The target is a DUF2141 domain-containing protein from Alphaproteobacteria, possibly one domain of a longer chain.

Target sequence: MFKPALIAALVGLVAQPVNAETLTVHFSKLTPKGTLMVALYKGEEAYKGGKPAAAQQVTVSADTATATFDVEPGQYGLKMFHDVNGNGKMDTNPFGMPVEPFAFSNNAKGRMGPATWADAVFEVKGDTTQDIAF

Starting design, a 91-residue helical minibinder: MNIENMSLEELIKLLKEMIESLKEYLKRMGIGEEELKDYVEEVKKMVLNGEEYEEEEEEYGIEILSHPVGPRLLYKIIKTYFYIRKLEEQQ

Modelled complex:
């Protein structure tokens, strides 16, 4: 009487997910034009000056937008900017200072430079959400 | 930015423009005067010791958000200010 139910429960307990995790990034307080440029970095070394693990461009037509990433579990950081005029680049003044809106994961703030890994890092384990306000 | 090819008048105009750019950035980042003083002292020591910031590369995308844009501009401001004073002493 218990044998079939016990075997099924035990098999279910040892199953591991084989698929990538879903990261959903919700953006708010956007100017409703242009494109969001979003880069996802896996690990501190990549975040500090390496190559993104994934990137997306999101057309902005409202004061909110959403980006979705399918990536491996791990520690990540996000860097993003709002290309408001749609020219495909981060506009800067003649001295190299960004003049377009930008943001980091956890709504982390840079001070004189970019947000640190310690402030921007988050874990992807299961379905994960980031809420970024511009 | 090669300031050695600029006239004194051009250097003073450039210095003012860089300072205004930094002020705008500090306002956006919520950086107050007390916090700025700490950065100024650190960067001033770099200039006086002959230390250089990493060379800037032309960058137009997300990679700009990996660079210490504030301290780099502050370095240029302080270095330009000292160069102007050097030229004024040579008059």
């Amino acid at each position: 009487m218990f044998k079939p139910a016990l075997i099924a429960a035990l098999v279910g307990l040892v199953a591991q997910p084989v698929n990538a995790e879903t990261l959903t990034v919700h953006f708010s307080k956007l100017t409703p034009k242009g494109t969001l440029m979003v880069a996802l970095y896996k690990g501190e070394e990549a975040y500090k000056g390496g190559k993104p693990a994934a990137a997306q461009q999101v057309t902005v037509s409202a004061d909110t937008a959403t980006a979705t990433f399918d990536v491996e579990p791990g520690q990540y950081g996000l860097k993003m900017f709002h290309d408001v005029n749609g020219n495909g680049k981060m506009d800067t003044n003649p001295f190299g200072m960004p003049v377009e809106p930008f943001a980091f994961s956890n709504n982390a703030k840079g001070r004189m430079g970019p947000a640190t890994w310690a402030d921007a890092v988050f874990e992807v384990k299961g379905d994960t959400t980031q809420d970024i306000a511009f | 930015m090669n300031i050695e090819n600029m006239s004194l008048e051009e250097l003073i105009k450039l210095l003012k423009e860089m300072i205004e750019s930094l002020k705008e950035y500090l306002k956006r980042m919520g950086i107050g005067e007390e916090e700025l003083k700490d950065y100024v002292e650190e960067v001033k020591k770099m200039v006086l010791n002959g230390e250089e910031y990493e060379e800037e590369e032309e960058e137009y995308g997300i990679e700009i958000l990996s660079h210490p844009v504030g301290p780099r501009l502050l370095y240029k401001i302080i270095k330009t200010y000292f160069y102007i004073r050097k030229l004024e002493e040579q008059q």

The target's site combines strand residues, including Lys79, Phe81, Phe102 and Phe104, with loops spanning Lys89 to Glu100 and Lys109 to Pro114. These loops present the hydrophobic side chains of Met90, Phe95, Met97 and Met112. Every structure and effect here is computed, and none rests on a binding measurement.

## Variant 1

Ser21Tyr/Tyr60Val/Pro68Thr alters three binder positions. Ser21 hydrogen-bonds to target Asn93 and touches Phe95, Tyr60 meets target Lys89 and the Met90 backbone, and Pro68 grazes target Met112 through Pro114. The combination is predicted to weaken binding. Val60 and Thr68 keep the old contacts, while Tyr21 trades its hydrogen bond for packing against target Asn93 and Pro94, a possible cost.

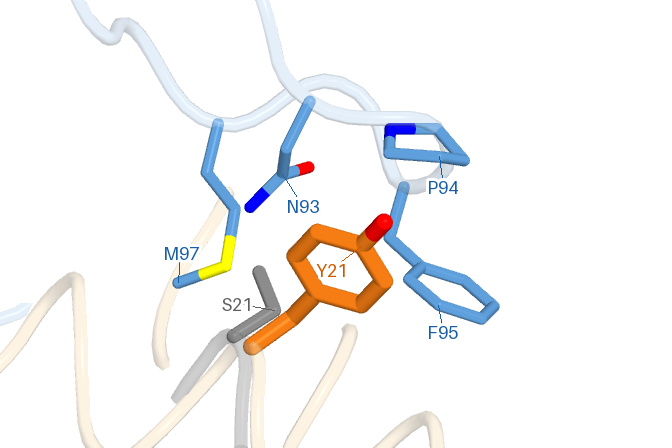
Ser21Tyr, with the old side chain gray and the new one orange, beside target Asn93, Pro94 and Phe95 in blue. Dashes in these pictures mark polar contacts in a single prediction; some don't hold up in repeat predictions, and the text doesn't count them.

## Variant 2

Glu17Arg/Leu74Pro changes residues resting on target Phe95 and Met112, respectively. The modelled interaction gets far weaker. No reliable placement emerges, plausibly because proline, lacking a backbone NH, disrupts helix 4.

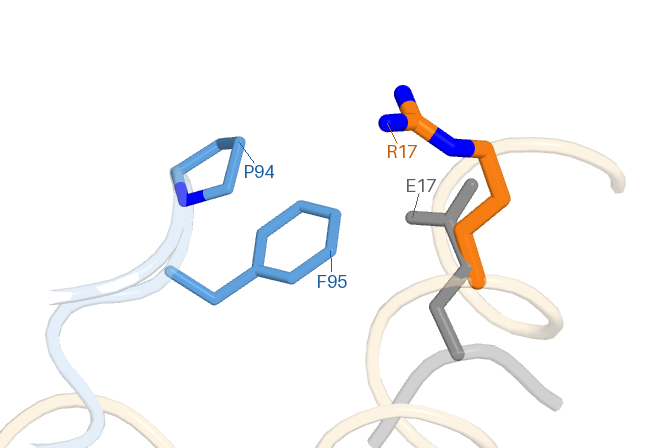
Glu17Arg near target Pro94 and Phe95.

## Variant 3

In Tyr25Ala/Lys76Arg, the original tyrosine lies against target Met97 and Met112, while the lysine has no regular partner. This is expected to be a much weaker binder. Its position is uncertain, but removing a ring that bridges both target loops probably leaves a cavity.

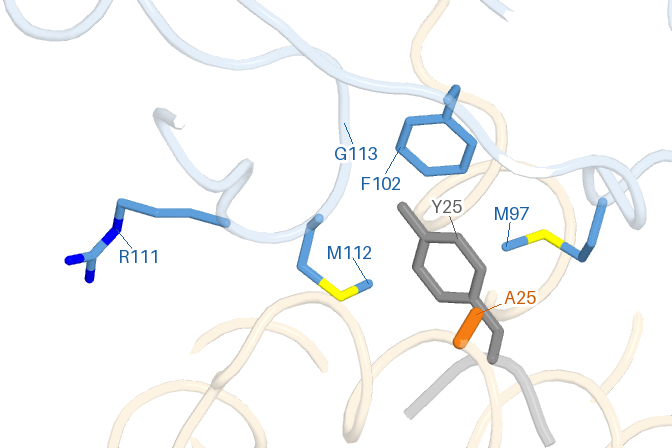
Tyr25Ala with target Met97, Phe102 and Met112.

## Variant 4

Glu35Asp/Gly70Asn changes a glutamate salt-bridged to target Arg111 and a glycine hydrogen-bonded to the target's Met112 backbone. The predicted effect is strongly negative. Without a dependable structure, the reasons are guesses: aspartate may fall short, or asparagine may crowd the close approach of the backbones.

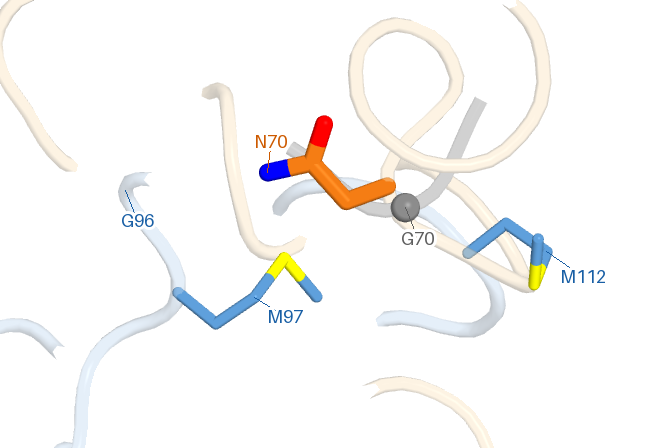
Gly70Asn, overlaid on the earlier design's pose, near target Gly96, Met97 and Met112.

## Variant 5

Ser21Asp/Tyr60Glu/Pro68Ala returns to the serine by target Asn93, the tyrosine by target Lys89 and the proline skimming the target's Met112 loop. The modelled interaction gets weaker. Glu60 gains a salt bridge to target Lys89, but Asp21 loses the Asn93 hydrogen bond. Both serine replacements share that loss, suggesting it matters, though both accompany changes at positions 60 and 68.

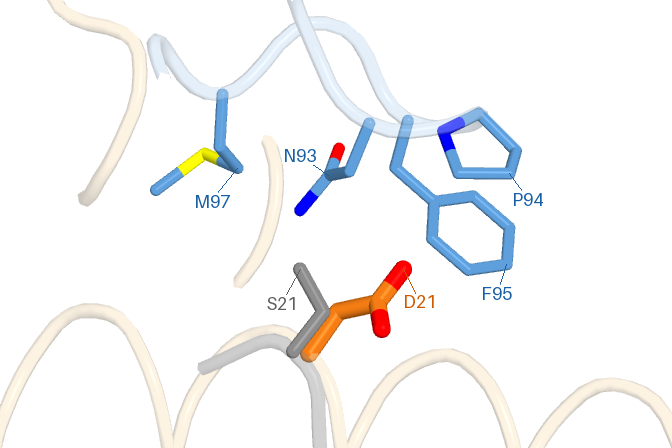
Ser21Asp beside target Asn93 and Phe95.

## Variant 6

His67Pro/Val69Ala replaces a histidine brushing target Gly113 and Pro114 and a valine seated on target Met97 and Pro98. The pair is predicted to diminish binding sharply. The complex cannot be modelled confidently; proline may distort the loop before helix 4, and alanine offers less hydrophobic surface.

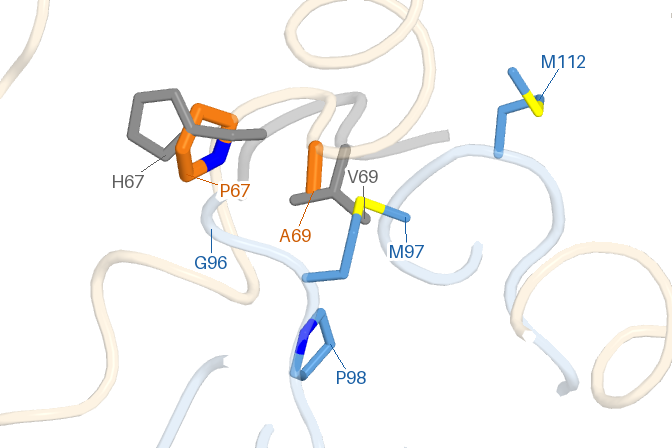
Val69Ala and His67Pro with target Met97, Pro98 and Met112.

## Variant 7

Met18Trp/Leu26Val alters helix 1 residues touching target Phe95 and Met112, respectively. A far weaker binder is expected. The new contacts are unresolved, but tryptophan could be too bulky, and valine is shorter and less suited to a helix than leucine.

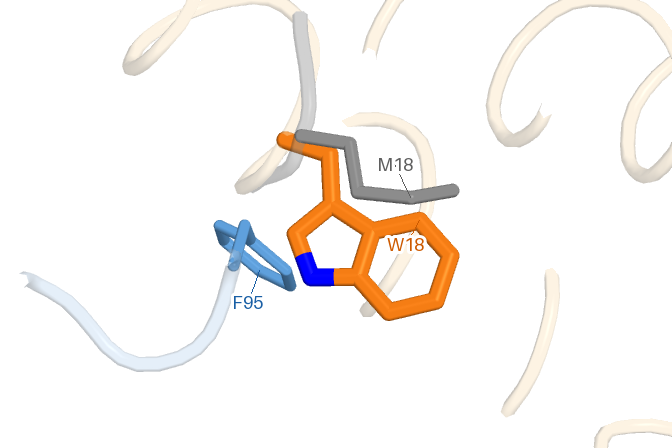
Met18Trp, superimposed on the earlier design's pose, beside target Phe95.

## Variant 8

Glu59Asp/Tyr60Pro changes a binder loop where Glu59 has no lasting contact and Tyr60 meets target Lys89 and Met90. It is predicted to strengthen binding and becomes the running best. Asp59 now contacts the target's positively charged Lys89, and Pro60 retains the backbone bond to Met90. Binder Ile64 reaches target Pro98, while Ile62 leaves target Ala39. Proline may stiffen the loop and position the aspartate, although neither change is tested alone.

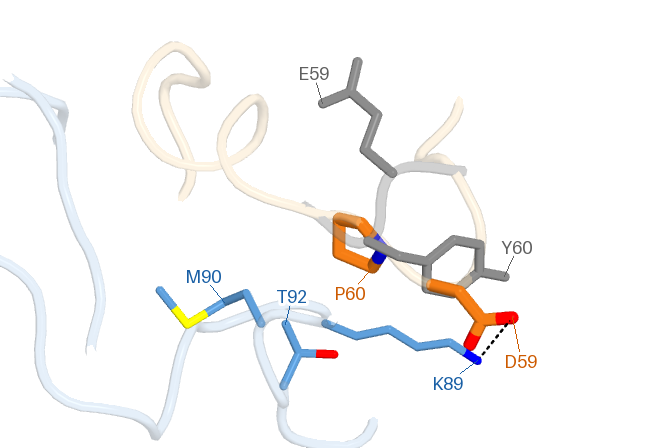
Tyr60Pro and Glu59Asp with target Lys89, Met90 and Thr92.

## Variant 9

Glu17His/Leu22Phe replaces a glutamate on target Phe95 and a leucine just reaching target Met112. Predicted binding is essentially unchanged, so the running best stays. His17 keeps its partner and Phe22 settles against target Met112, so added contact need not bring a gain.

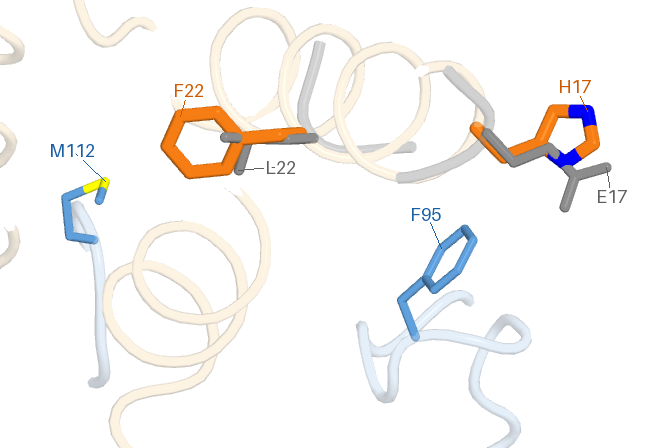
Glu17His and Leu22Phe with target Phe95 and Met112.

## Variant 10

In Ile31Val/Leu36Phe/Ile64Leu, the outgoing Ile31 touches target Arg111 and Met112, Leu36 has no consistent partner, and Ile64 touches target Met90 and Pro98. The modelled interaction gets stronger, and all three changes carry forward. Val31 keeps only target Arg111, Phe36 picks up target Met112, and Leu64 retains its partners. Aromatic rings pack well against methionine, a plausible explanation, but the credit cannot be divided.

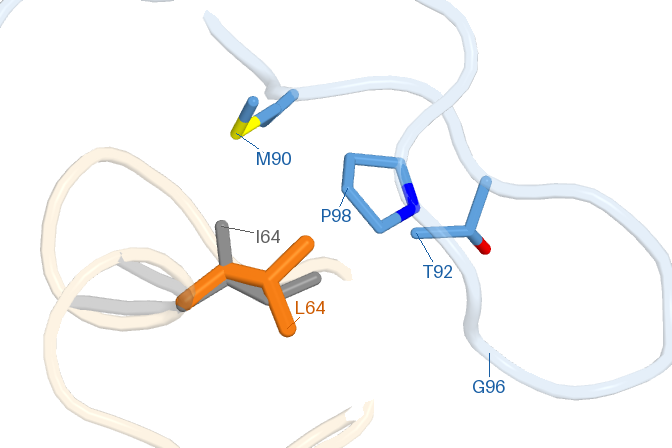
Ile64Leu beside target Met90 and Pro98.

## Variant 11

His67Lys/Pro71Leu changes the histidine skirting target Gly113 and Pro114 and a helix 4 proline against target Met112. The pair is predicted to boost binding and joins the running best. Lys67 remains peripheral, while Leu71 keeps the packing and adds a backbone hydrogen bond to target Met112. The likely reason is that leucine supplies the NH that proline lacks.

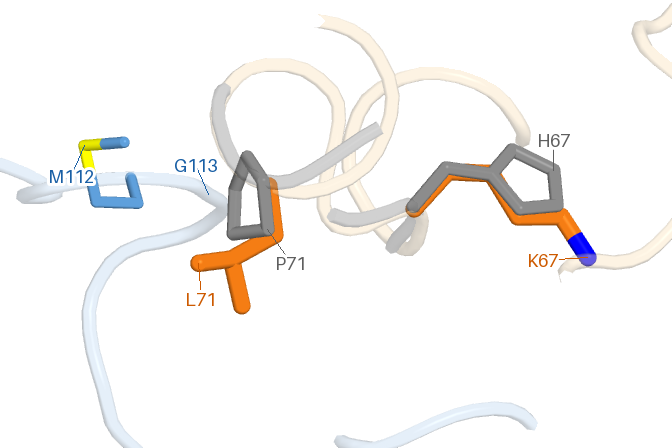
Pro71Leu and His67Lys near target Met112 and Gly113.

## Variant 12

Ile62Phe/Leu64Phe/Val69Tyr makes three aliphatic residues aromatic. Ile62 lies on target Lys79 through Phe81, Leu64 on target Met90 and Pro98, and Val69 on target Met97 and Pro98. The predicted effect is negative. The rings reach more of the target, but Tyr69 leaves target Met97 and binder Asp59 loses target Lys89. The extra bulk may shift the binder's seating.

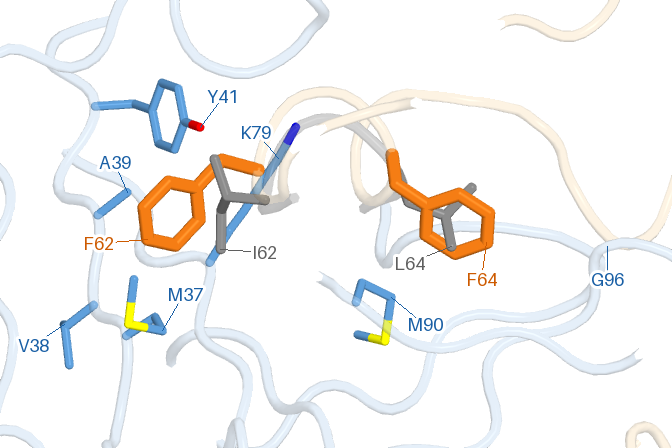
Ile62Phe and Leu64Phe with target Met37, Ala39, Lys79 and Met90.

## Variant 13

Met1Tyr/Leu73Phe alters two neighbours of target Phe95, with Leu73 also touching target Met97. This is expected to be a weaker binder. Phe73 keeps both partners, but Tyr1 only grazes target Phe95 and binder Glu17 loses it, suggesting a disturbed fit around that ring.

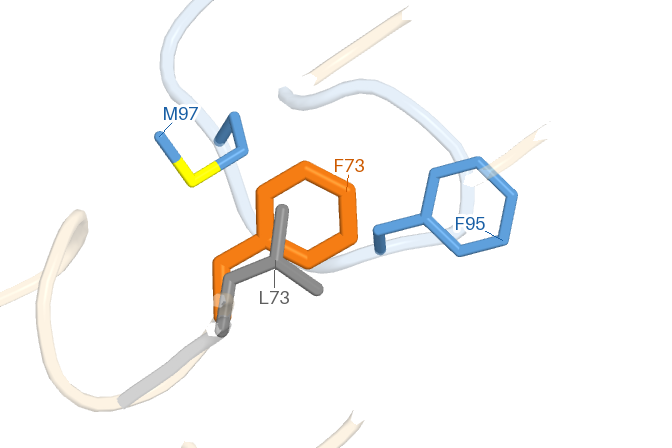
Leu73Phe beside target Phe95 and Met97.

## Variant 14

Met1Val/Leu71Met replaces the methionine on target Phe95 and the leucine on target Met112. The predicted effect is neutral, and neither change is kept. Val1 loses its contact, apparently at little cost. Met71 preserves both packing and backbone bond, consistent with the NH mattering more than the exact side chain.

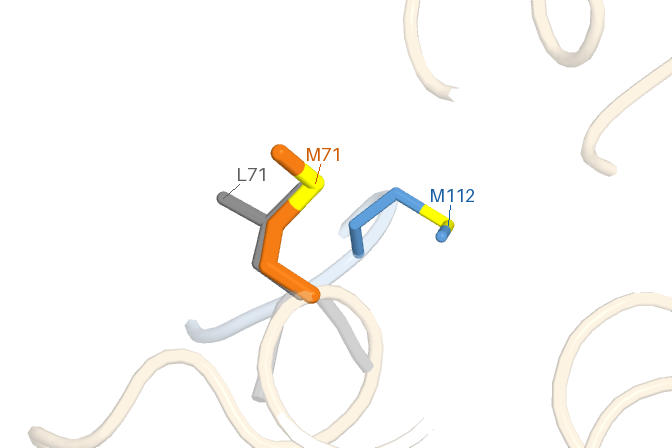
Leu71Met against target Met112.

## Variant 15

Met18Ile/Ile62Thr/Leu71Ile changes residues on target Phe95, the Lys79 strand and Met112, respectively. It is predicted to weaken binding greatly. Both new isoleucines keep the old contacts. Thr62 touches target Ala39 and Phe81 but loses Lys79 and Met80, and binder Pro60 loses its bond to target Met90. A smaller, polar residue may anchor helix 3 poorly, though β-branching at the other helical positions could contribute.

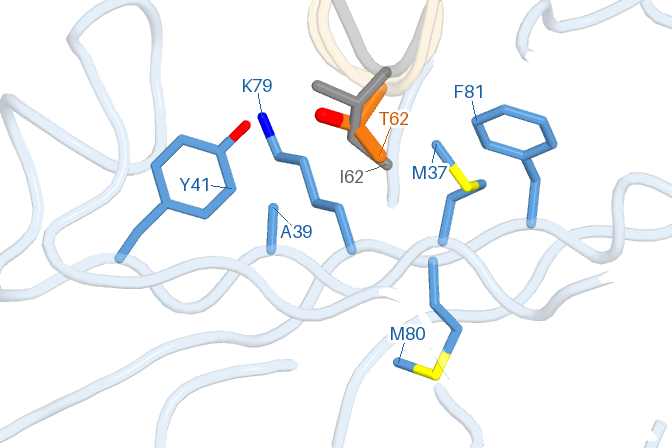
Ile62Thr with target Ala39, Lys79, Met80 and Phe81.

## Variant 16

Val31Asp/Pro60Met changes loop residues that meet target Arg111 and the Met90 backbone. The modelled interaction gets weaker. Met60 keeps the backbone bond, but Asp31 forms no salt bridge and loses target Arg111, as do the backbone bonds from binder Met29 and Gly30. Nonpolar packing at position 31 may hold that loop in place; losing proline's rigidity could also matter.

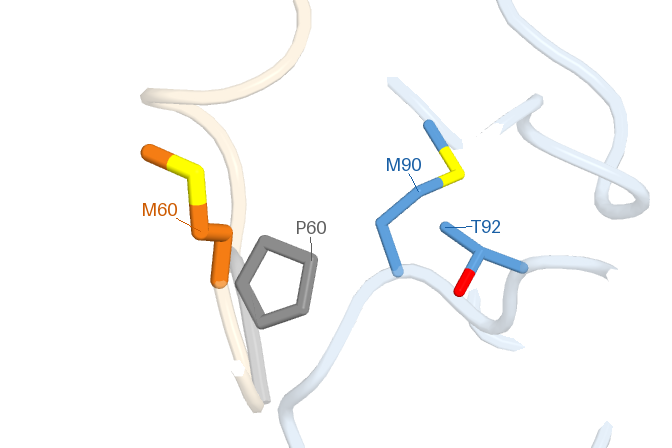
Pro60Met beside target Met90 and Thr92.

## Variant 17

Leu22Phe/Ser66Asn replaces the leucine at the edge of target Met112 and a serine hydrogen-bonded to target Lys79. Predicted binding holds about level, leaving the running best in place. Asn66 preserves the hydrogen bond, and Phe22 again contacts target Met112 without evident benefit.

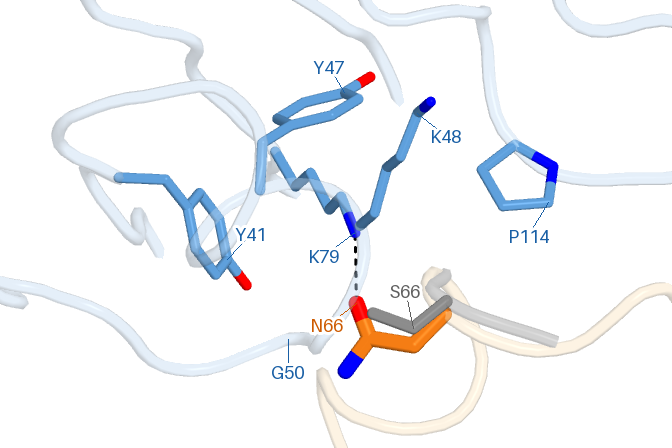
Ser66Asn near target Tyr41, Tyr47 and Lys79.

## The resulting design

The overall best is variant 11, carrying Ile31Val/Leu36Phe/Glu59Asp/Tyr60Pro/Ile64Leu/His67Lys/Pro71Leu. It is expected to be a much stronger binder than the starting design, and its interface is modelled with confidence.

Final sequence: MNIENMSLEELIKLLKEMIESLKEYLKRMGVGEEEFKDYVEEVKKMVLNGEEYEEEEEDPGIELLSKPVGLRLLYKIIKTYFYIRKLEEQQ

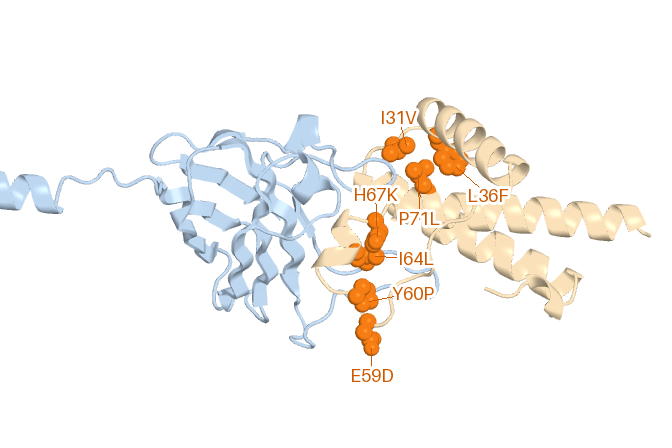
The final complex, with the target pale blue, the binder pale orange and the changed side chains as orange spheres.

## What the target wants

The predictions favor hydrophobic cover for the target's loops. Binder Tyr25, Leu26, Phe36, Tyr39, Leu71 and Leu74 surround target Met112, while binder Leu14, Met18 and Leu73 meet target Phe95. Aliphatic side chains at binder positions 62, 64, 65 and 69 suit the target's strands and its Met90, Met97 and Pro98.

They also favor backbone pairing: glycine at binder position 70 and leucine or methionine at 71 against target Met112, and an Asp59–Pro60 loop against target Lys89 and Met90. On the binder's polar side, the preferred design keeps Ser21 for target Asn93, Glu35 for target Arg111 and a small hydrogen-bonding residue at 66 for target Lys79.

Binder changes to avoid include proline at 67 or 74, alanine at 25 or 69, polar residues at 31 or 62, a cluster of aromatics at 62, 64 and 69, and extra bulk at 18, 70 or 73. Each was tried alongside other changes, so these individual preferences remain inferences.